# Swaps in a nanobody against dihydroorotate dehydrogenase

The target is dihydroorotate dehydrogenase from Pseudomonadota, possibly a single domain of it, and the binder is a 116-residue nanobody (VHH). Every complex here is a computed model, and every binding outcome is a prediction rather than a measurement.

Target sequence: MIFKIVPRPEWEAQSGDYHGSAHDRADGFLHFSTAAQLPETLRLYYAGQDDLMLVAVEADALGAALKWERSQSRAEDFPHLYAPLSCDAMKWARPLLRKPDGSFDIPL

Starting design: QLQLVESGGGLVQAGGSMRLSCAASGSIIGYGMGWHRQAPGKQRELVAAISDLGTFYDDSVKGRFTISRDNTKNTVYLQMNSLKVEDTAVYYCARKDSGYGDYAYWGQGTQVTVSS

Numbering runs sequentially along each chain, not by an antibody scheme.

The starting design sets CDR2 against a helix of the target and its neighbouring loops. Binder L53 nestles among target H19, D24, R25, G28, F29, L30, A83 and P84, with a backbone hydrogen bond to H19. Binder S51 meets target G28, the T55 backbone hydrogen-bonds to R25, and F56 covers R25 and A26. Binder A49 and framework residue L46 also rest on A26.

In CDR3, K96 lies against target D27 and hydrogen-bonds to its backbone. Binder S98 touches target K67, while Y100 and G101 make backbone hydrogen bonds to target E69.

## 1. S98T

Binder S98, which rests against target K67, becomes threonine. Grafting this swap onto the starting design improves its predicted grip, and the result becomes the working design.

T98 keeps the K67 contact. Elsewhere, binder Y100 now meets target R70, and binder Y103 hydrogen-bonds to the backbone of target A26. The extra methyl group may help by settling CDR3 into a position that allows these contacts.

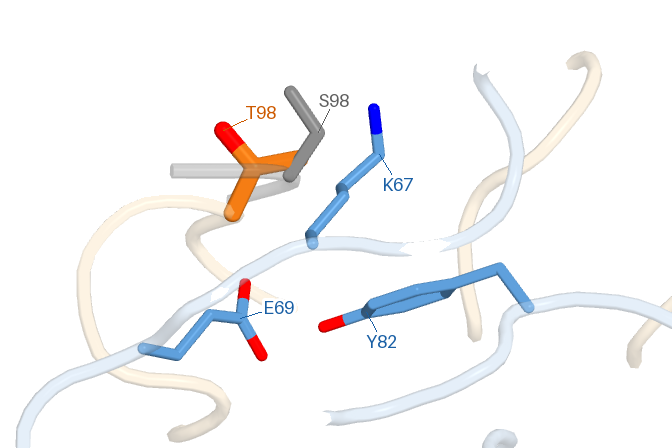
S98T beside target K67, E69 and Y82, with the old side chain in gray, the new one in orange and target residues in blue. In every panel, a dashed line is a polar contact in that particular model; the text goes by what most predictions agree on, which may be fewer bonds.

## 2. G30D, K96G and T98S

G30 in CDR1 grazes target Y82, and T98 leans on target K67. K96 holds target D27 through packing, a salt bridge and a hydrogen bond to its backbone. The variant is predicted to associate far less readily than the working design and is dropped.

The model cannot place it reliably. Losing the lysine's hold on D27 is a plausible cause, but the three swaps cannot be separated here.

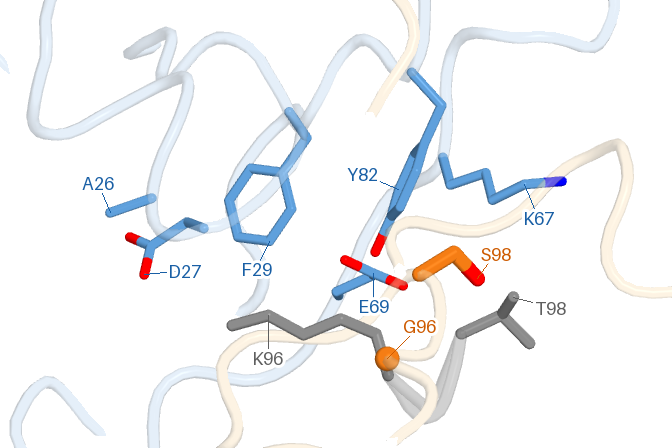
T98S and K96G laid onto the earlier design's pose, near target A26, D27, F29, K67, E69 and Y82.

## 3. G99K

G99 in CDR3, in faint contact with target E69 and R70, becomes lysine. This design is predicted to be a far worse binder than the working design, so glycine stays.

No dependable arrangement of the complex emerges. Lysine could in principle pair with E69, but the loop may need glycine's small size or backbone freedom.

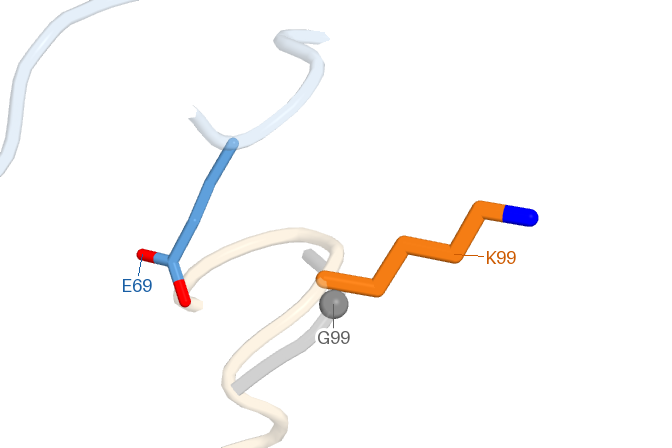
G99K next to target E69.

## 4. S51T

S51 in CDR2 sits against target G28, and threonine adds a methyl group to it. Predicted affinity falls far below that of the working design, which keeps S51.

The variant's position on the target is uncertain. Because G28 has no side chain, the serine approaches the target's main chain directly, and there may be no room for a branch.

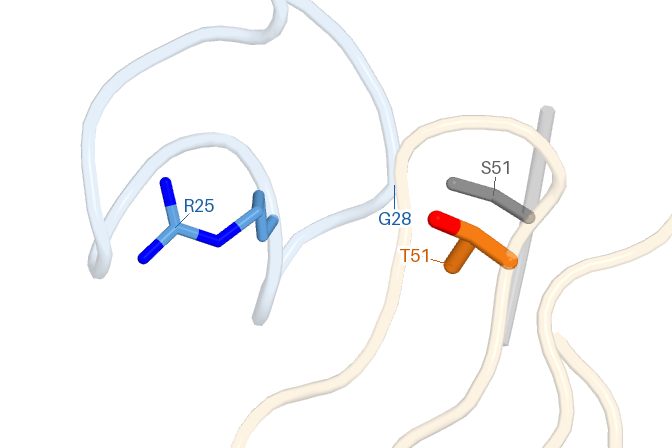
S51T with target R25 and G28.

## 5. G99D

Aspartate replaces binder G99, which skims target E69 and R70. Adding this swap to the working design greatly loosens its modelled grip, and it is not kept.

There is no trustworthy pose to inspect. Repulsion from E69 could contribute, but lysine fares badly too, so the loss of glycine is the likelier shared cause.

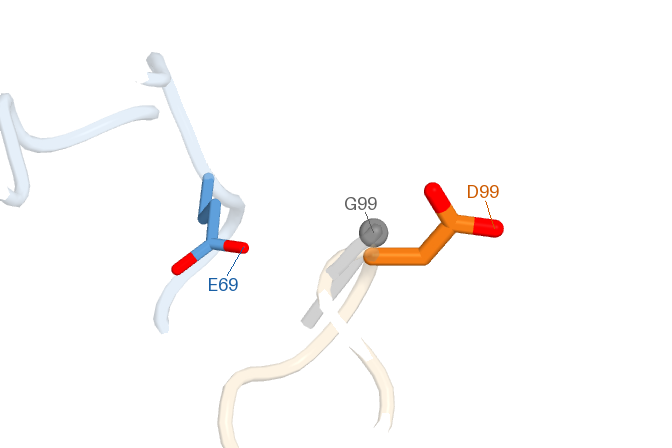
G99D next to target E69.

## 6. T98E

Binder T98, in contact with target K67, becomes glutamate. The variant is expected to associate much less readily than the working design, so T98 remains.

Its binding geometry is unresolved. Although glutamate could complement K67, target E69 is also nearby, and a longer, charged side chain may fit poorly where serine and threonine are accommodated.

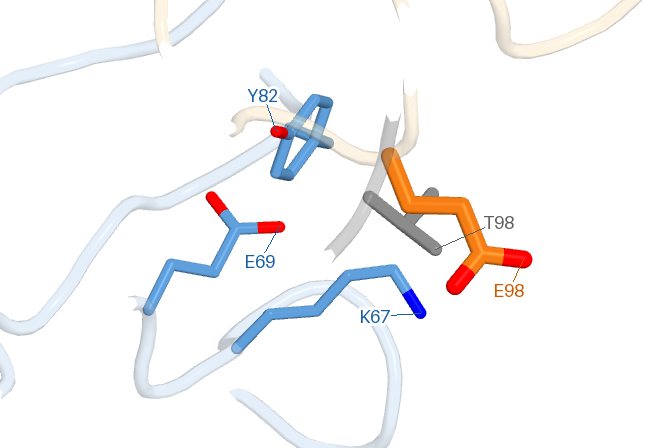
T98E among target K67, E69 and Y82.

## 7. G99R

Arginine takes the place of binder G99, at the edge of target E69 and R70. The prediction is a much worse binder than the working design, and the swap is discarded.

Again the model finds no convincing placement. With both positive and negative replacements doing badly, crowding or loop shape seems a better explanation than charge.

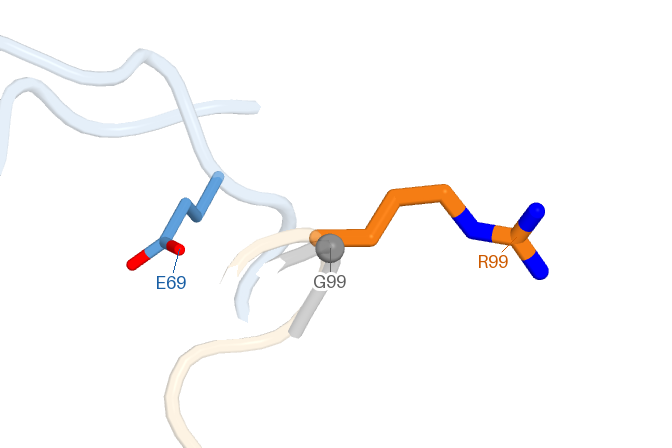
G99R next to target E69.

## 8. G30D, T98S and Y103N

Binder G30 brushes target Y82, T98 rests on target K67, and Y103 in CDR3 hydrogen-bonds to the backbone of target A26. With all three swapped, predicted affinity rises, and this becomes the working design.

D30 lies lightly against target K67 and Y82. S98 makes glancing contact with target F29, E69, R70, H80 and Y82, and N103 has no consistent partner. Binder L53 gains packing against target H19. K96 still touches target D27 but loses its salt bridge and hydrogen bond, while binder D97 comes close to the like-charged target E69.

These contacts do not readily explain the gain. CDR3 appears to rearrange, and no single swap can be credited.

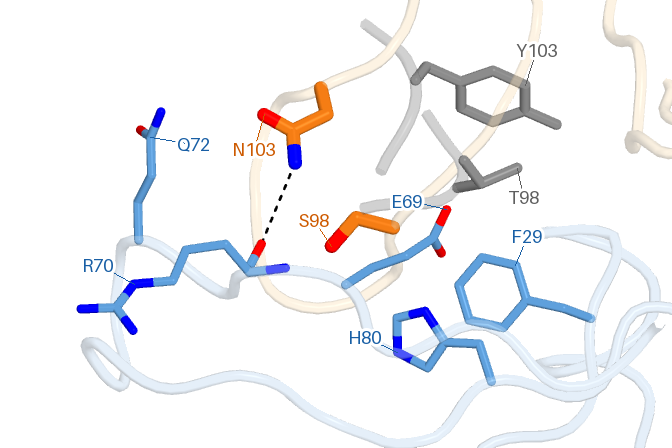
T98S and Y103N, with the old binder laid onto the new pose, near target F29, E69, R70, Q72 and H80.

## 9. K96G

Binder K96, now simply lying against target D27, becomes glycine. Making this swap in the working design sharply weakens its predicted grip, so the lysine is retained.

G96 hardly reaches D27, and the binder shifts. New hydrogen bonds join binder G32 to target D27 (backbone to backbone), S51 to the backbone of target R25, and D102 to target S71. However, S51 leaves target G28, and L53 loses its packing and hydrogen bond with target H19. The lysine may help keep the whole binder seated, and the new bonds apparently do not compensate.

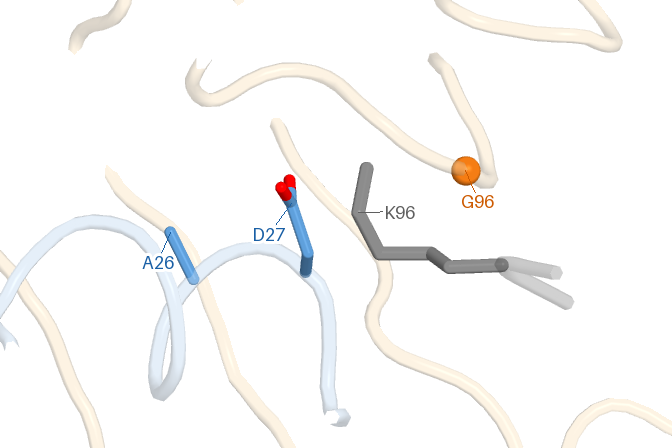
K96G beside target A26 and D27.

## 10. K96N

Asparagine replaces binder K96 at its contact with target D27. This design is computed to associate far less readily than the working design and is set aside.

It has no well-defined pose. A polar side chain alone seems insufficient, which suggests that lysine's reach, its positive charge or both matter beside the acidic D27.

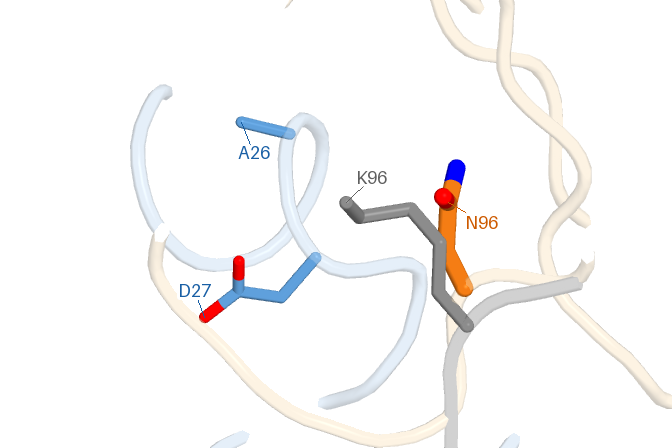
K96N laid onto the earlier design's pose, beside target A26 and D27.

## 11. S98I

Binder S98, loosely bordered by target F29, E69, R70, H80 and Y82, becomes isoleucine. The variant is modelled as a worse binder than the working design, so serine stays.

I98 presses against target K67 and E69 and makes a backbone hydrogen bond to E69. Binder G101 pairs its backbone with that of target R70, and D97 moves clear of E69, but K96 loses contact with target D27. The larger side chain may pull CDR3 away from D27, at a cost greater than the local gains.

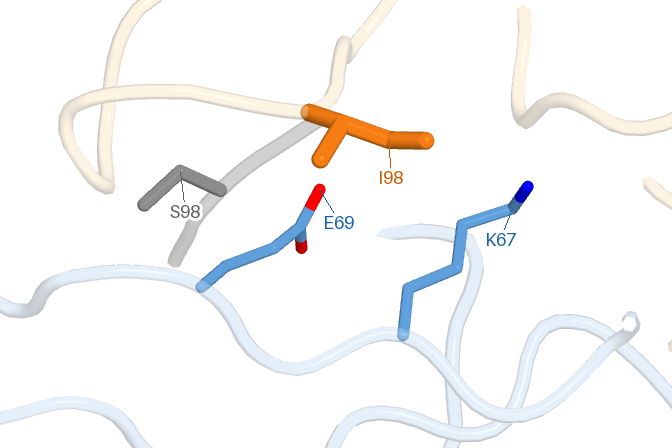
S98I, with the old binder laid onto the new pose, near target K67 and E69.

## 12. D30V

D30 in CDR1, which only just reaches target K67 and Y82, becomes valine. Computed affinity rises relative to the working design, and V30 is carried forward.

Valine makes the same light contacts, so they do not explain the improvement. Elsewhere, binder D97 is no longer close to target E69. Relief of that repulsion may contribute indirectly.

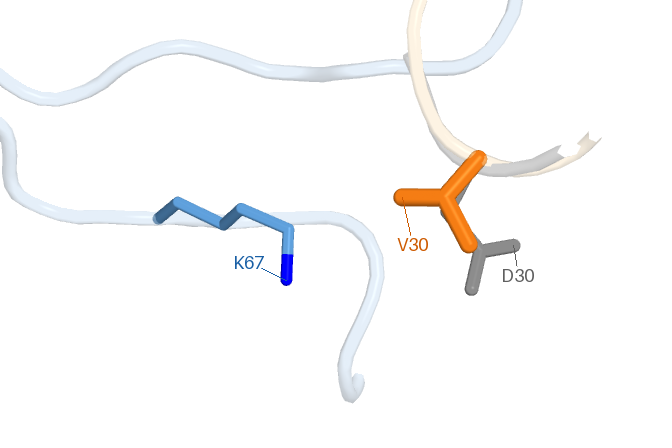
D30V near target K67.

## 13. K96G

Binder K96, still resting on target D27, is swapped for glycine with V30 now present. The swap greatly loosens the working design's predicted hold and is not adopted.

G96 retains only a trace of the D27 contact, while binder D97 settles against target F29. The result echoes design 9 and supports a role for the lysine side chain even without a modelled salt bridge.

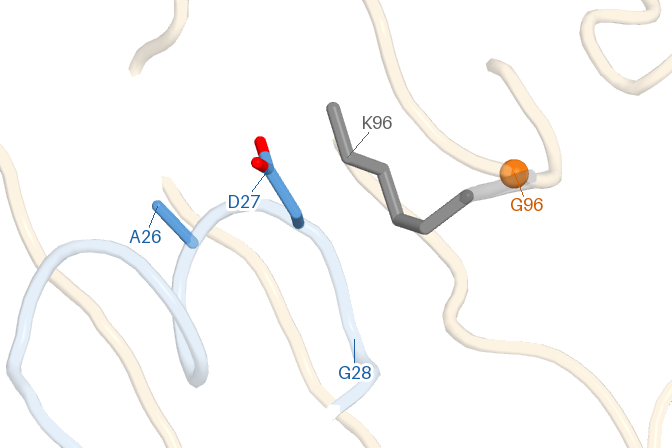
K96G with target A26, D27 and G28.

## 14. T55E

T55 in CDR2, whose backbone hydrogen-bonds to target R25, becomes glutamate. The variant is predicted to associate about as readily as the working design, which keeps T55.

E55 preserves the bond, and binder S98 gains a backbone hydrogen bond to target Y82. Position 55 probably tolerates the swap because it makes its contact through the main chain.

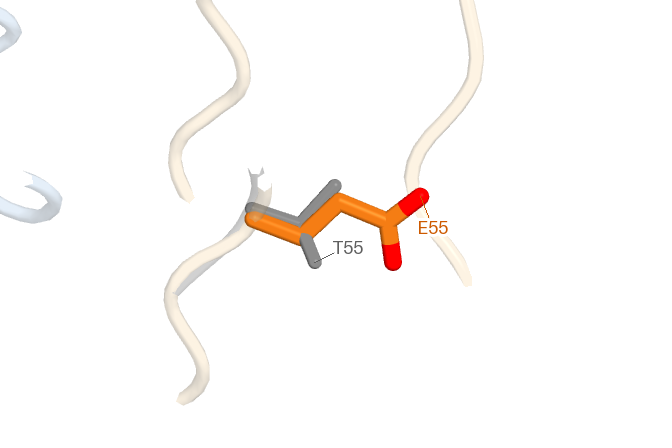
T55E, with no target residue close enough to be drawn.

## 15. V30Y, L53E and K96I

Binder V30 grazes target K67 and Y82, and K96 touches target D27. L53 fills the space among target H19, D24, R25, F29, L30, A83 and P84. Together the swaps give a far worse predicted binder than the working design, and none is kept.

The complex cannot be modelled with confidence. A charge in the partly nonpolar L53 site is probably costly, as is losing K96, but the share of each swap is unknown.

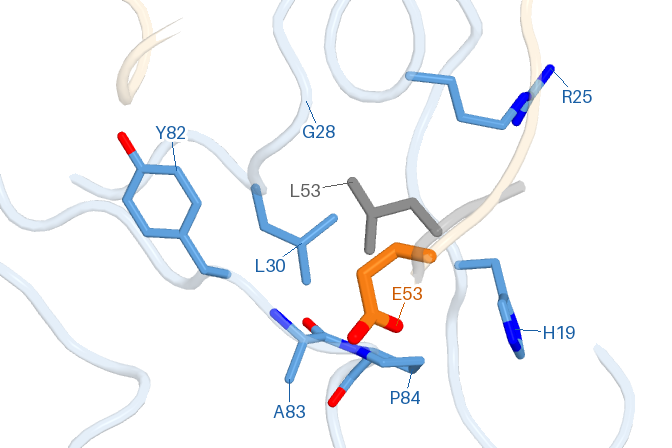
L53E laid onto the earlier design's pose, among target H19, R25, G28, L30, Y82, A83 and P84.

## 16. F56V

F56 in CDR2, lying across A22, R25 and A26 of the target helix, becomes valine. Expected affinity falls steeply from that of the working design, so F56 stays.

No reliable pose is found. Valine is also hydrophobic, but it is probably too short to cover the helix surface that the flat aromatic ring spans.

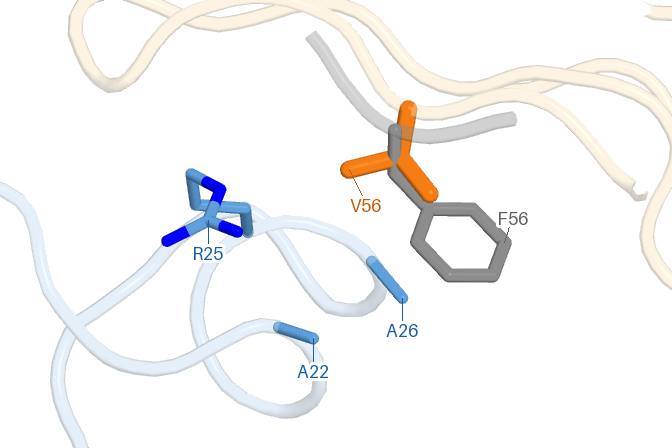
F56V against target A22, R25 and A26.

## 17. V30L, G54F and G99D

All three binder residues make only light contact: V30 with target K67 and Y82, G54 in CDR2 with target R25, and G99 with target D27 and F29. Grafting the swaps onto the working design severely weakens its computed grip, and they are dropped.

The variant's placement is uncertain. G99D was damaging alone in design 5 and may be enough here. A ring at position 54 could also crowd CDR2, though neither G54F nor V30L is tested alone.

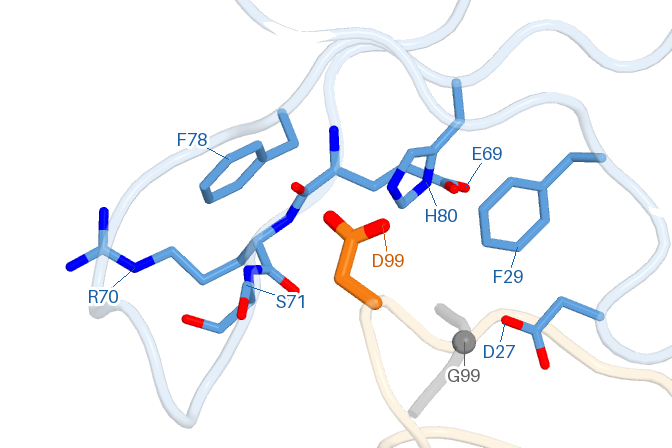
G99D laid onto the earlier design's pose, among target D27, F29, E69, R70, S71, F78 and H80.

## 18. L53G, F56I and K96G

Binder L53 occupies its site around target H19, F29 and P84, F56 covers the target helix, and K96 meets target D27. The variant is predicted to associate far less readily than the working design, which stands.

The model gives no clear binding mode. K96G is already costly alone, and removing the leucine side chain and the aromatic ring probably strips away much of the CDR2 packing too.

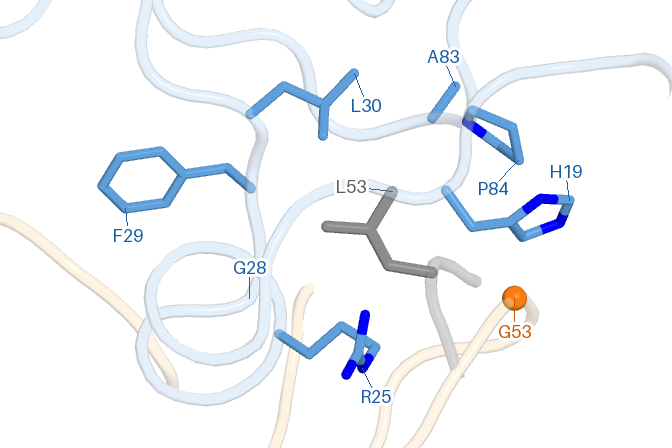
L53G laid onto the earlier design's pose, among target H19, R25, G28, F29, L30, A83 and P84.

## The final design

The best overall is design 12, which is predicted to bind far better than the start. Its net swaps are G30V and Y103N, since position 98 returns to serine.

Final sequence: QLQLVESGGGLVQAGGSMRLSCAASGSIIVYGMGWHRQAPGKQRELVAAISDLGTFYDDSVKGRFTISRDNTKNTVYLQMNSLKVEDTAVYYCARKDSGYGDNAYWGQGTQVTVSS

Its interface is modelled with confidence. L53 remains in its site, S51 meets target G28, and T55 keeps its backbone bond to target R25. F56 covers target A22, R25 and A26, with L46 and A49 also against A26. K96 rests on target D27. Binder Y31 lies against target K67 and Y82, and Y100 both touches and hydrogen-bonds to target H31.

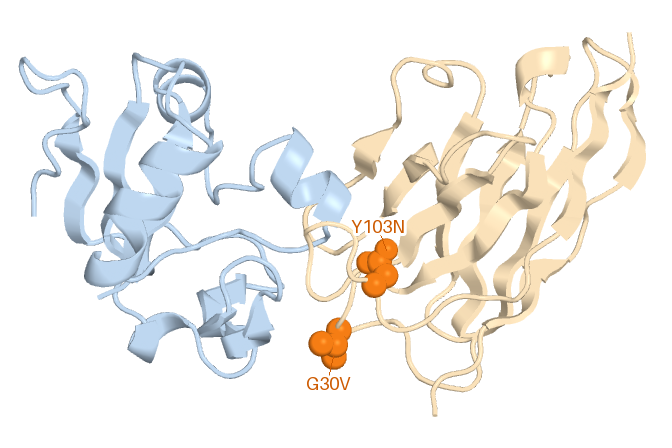
The whole final complex, with the target in pale blue, the binder in pale orange and the side chains that differ from the start as orange spheres.

## What this target wants from a binder

The predictions favor a close fit of CDR2 against the target stretch from H19 to L30. That means a small serine at binder position 51 and a broad aromatic side chain at 56. Leucine at 53 also appears central, although it is only replaced alongside other swaps. Position 55 works through its backbone and accepts glutamate as well as threonine.

In CDR3, they favor a long, positive lysine at 96 facing target D27, glycine at 99, and a small hydroxyl-bearing residue at 98. Asparagine at 103 is compatible with the best design, but its own effect is not isolated. At the rim, valine does better than aspartate at 30.

The models argue against shortening K96, branching S51, shrinking F56, putting either charge at 99, or placing glutamate or isoleucine at 98. A nearby opposite charge or an extra hydrogen bond is no guarantee of better predicted binding, especially when the contacts around target H19, D27 and G28 are disturbed.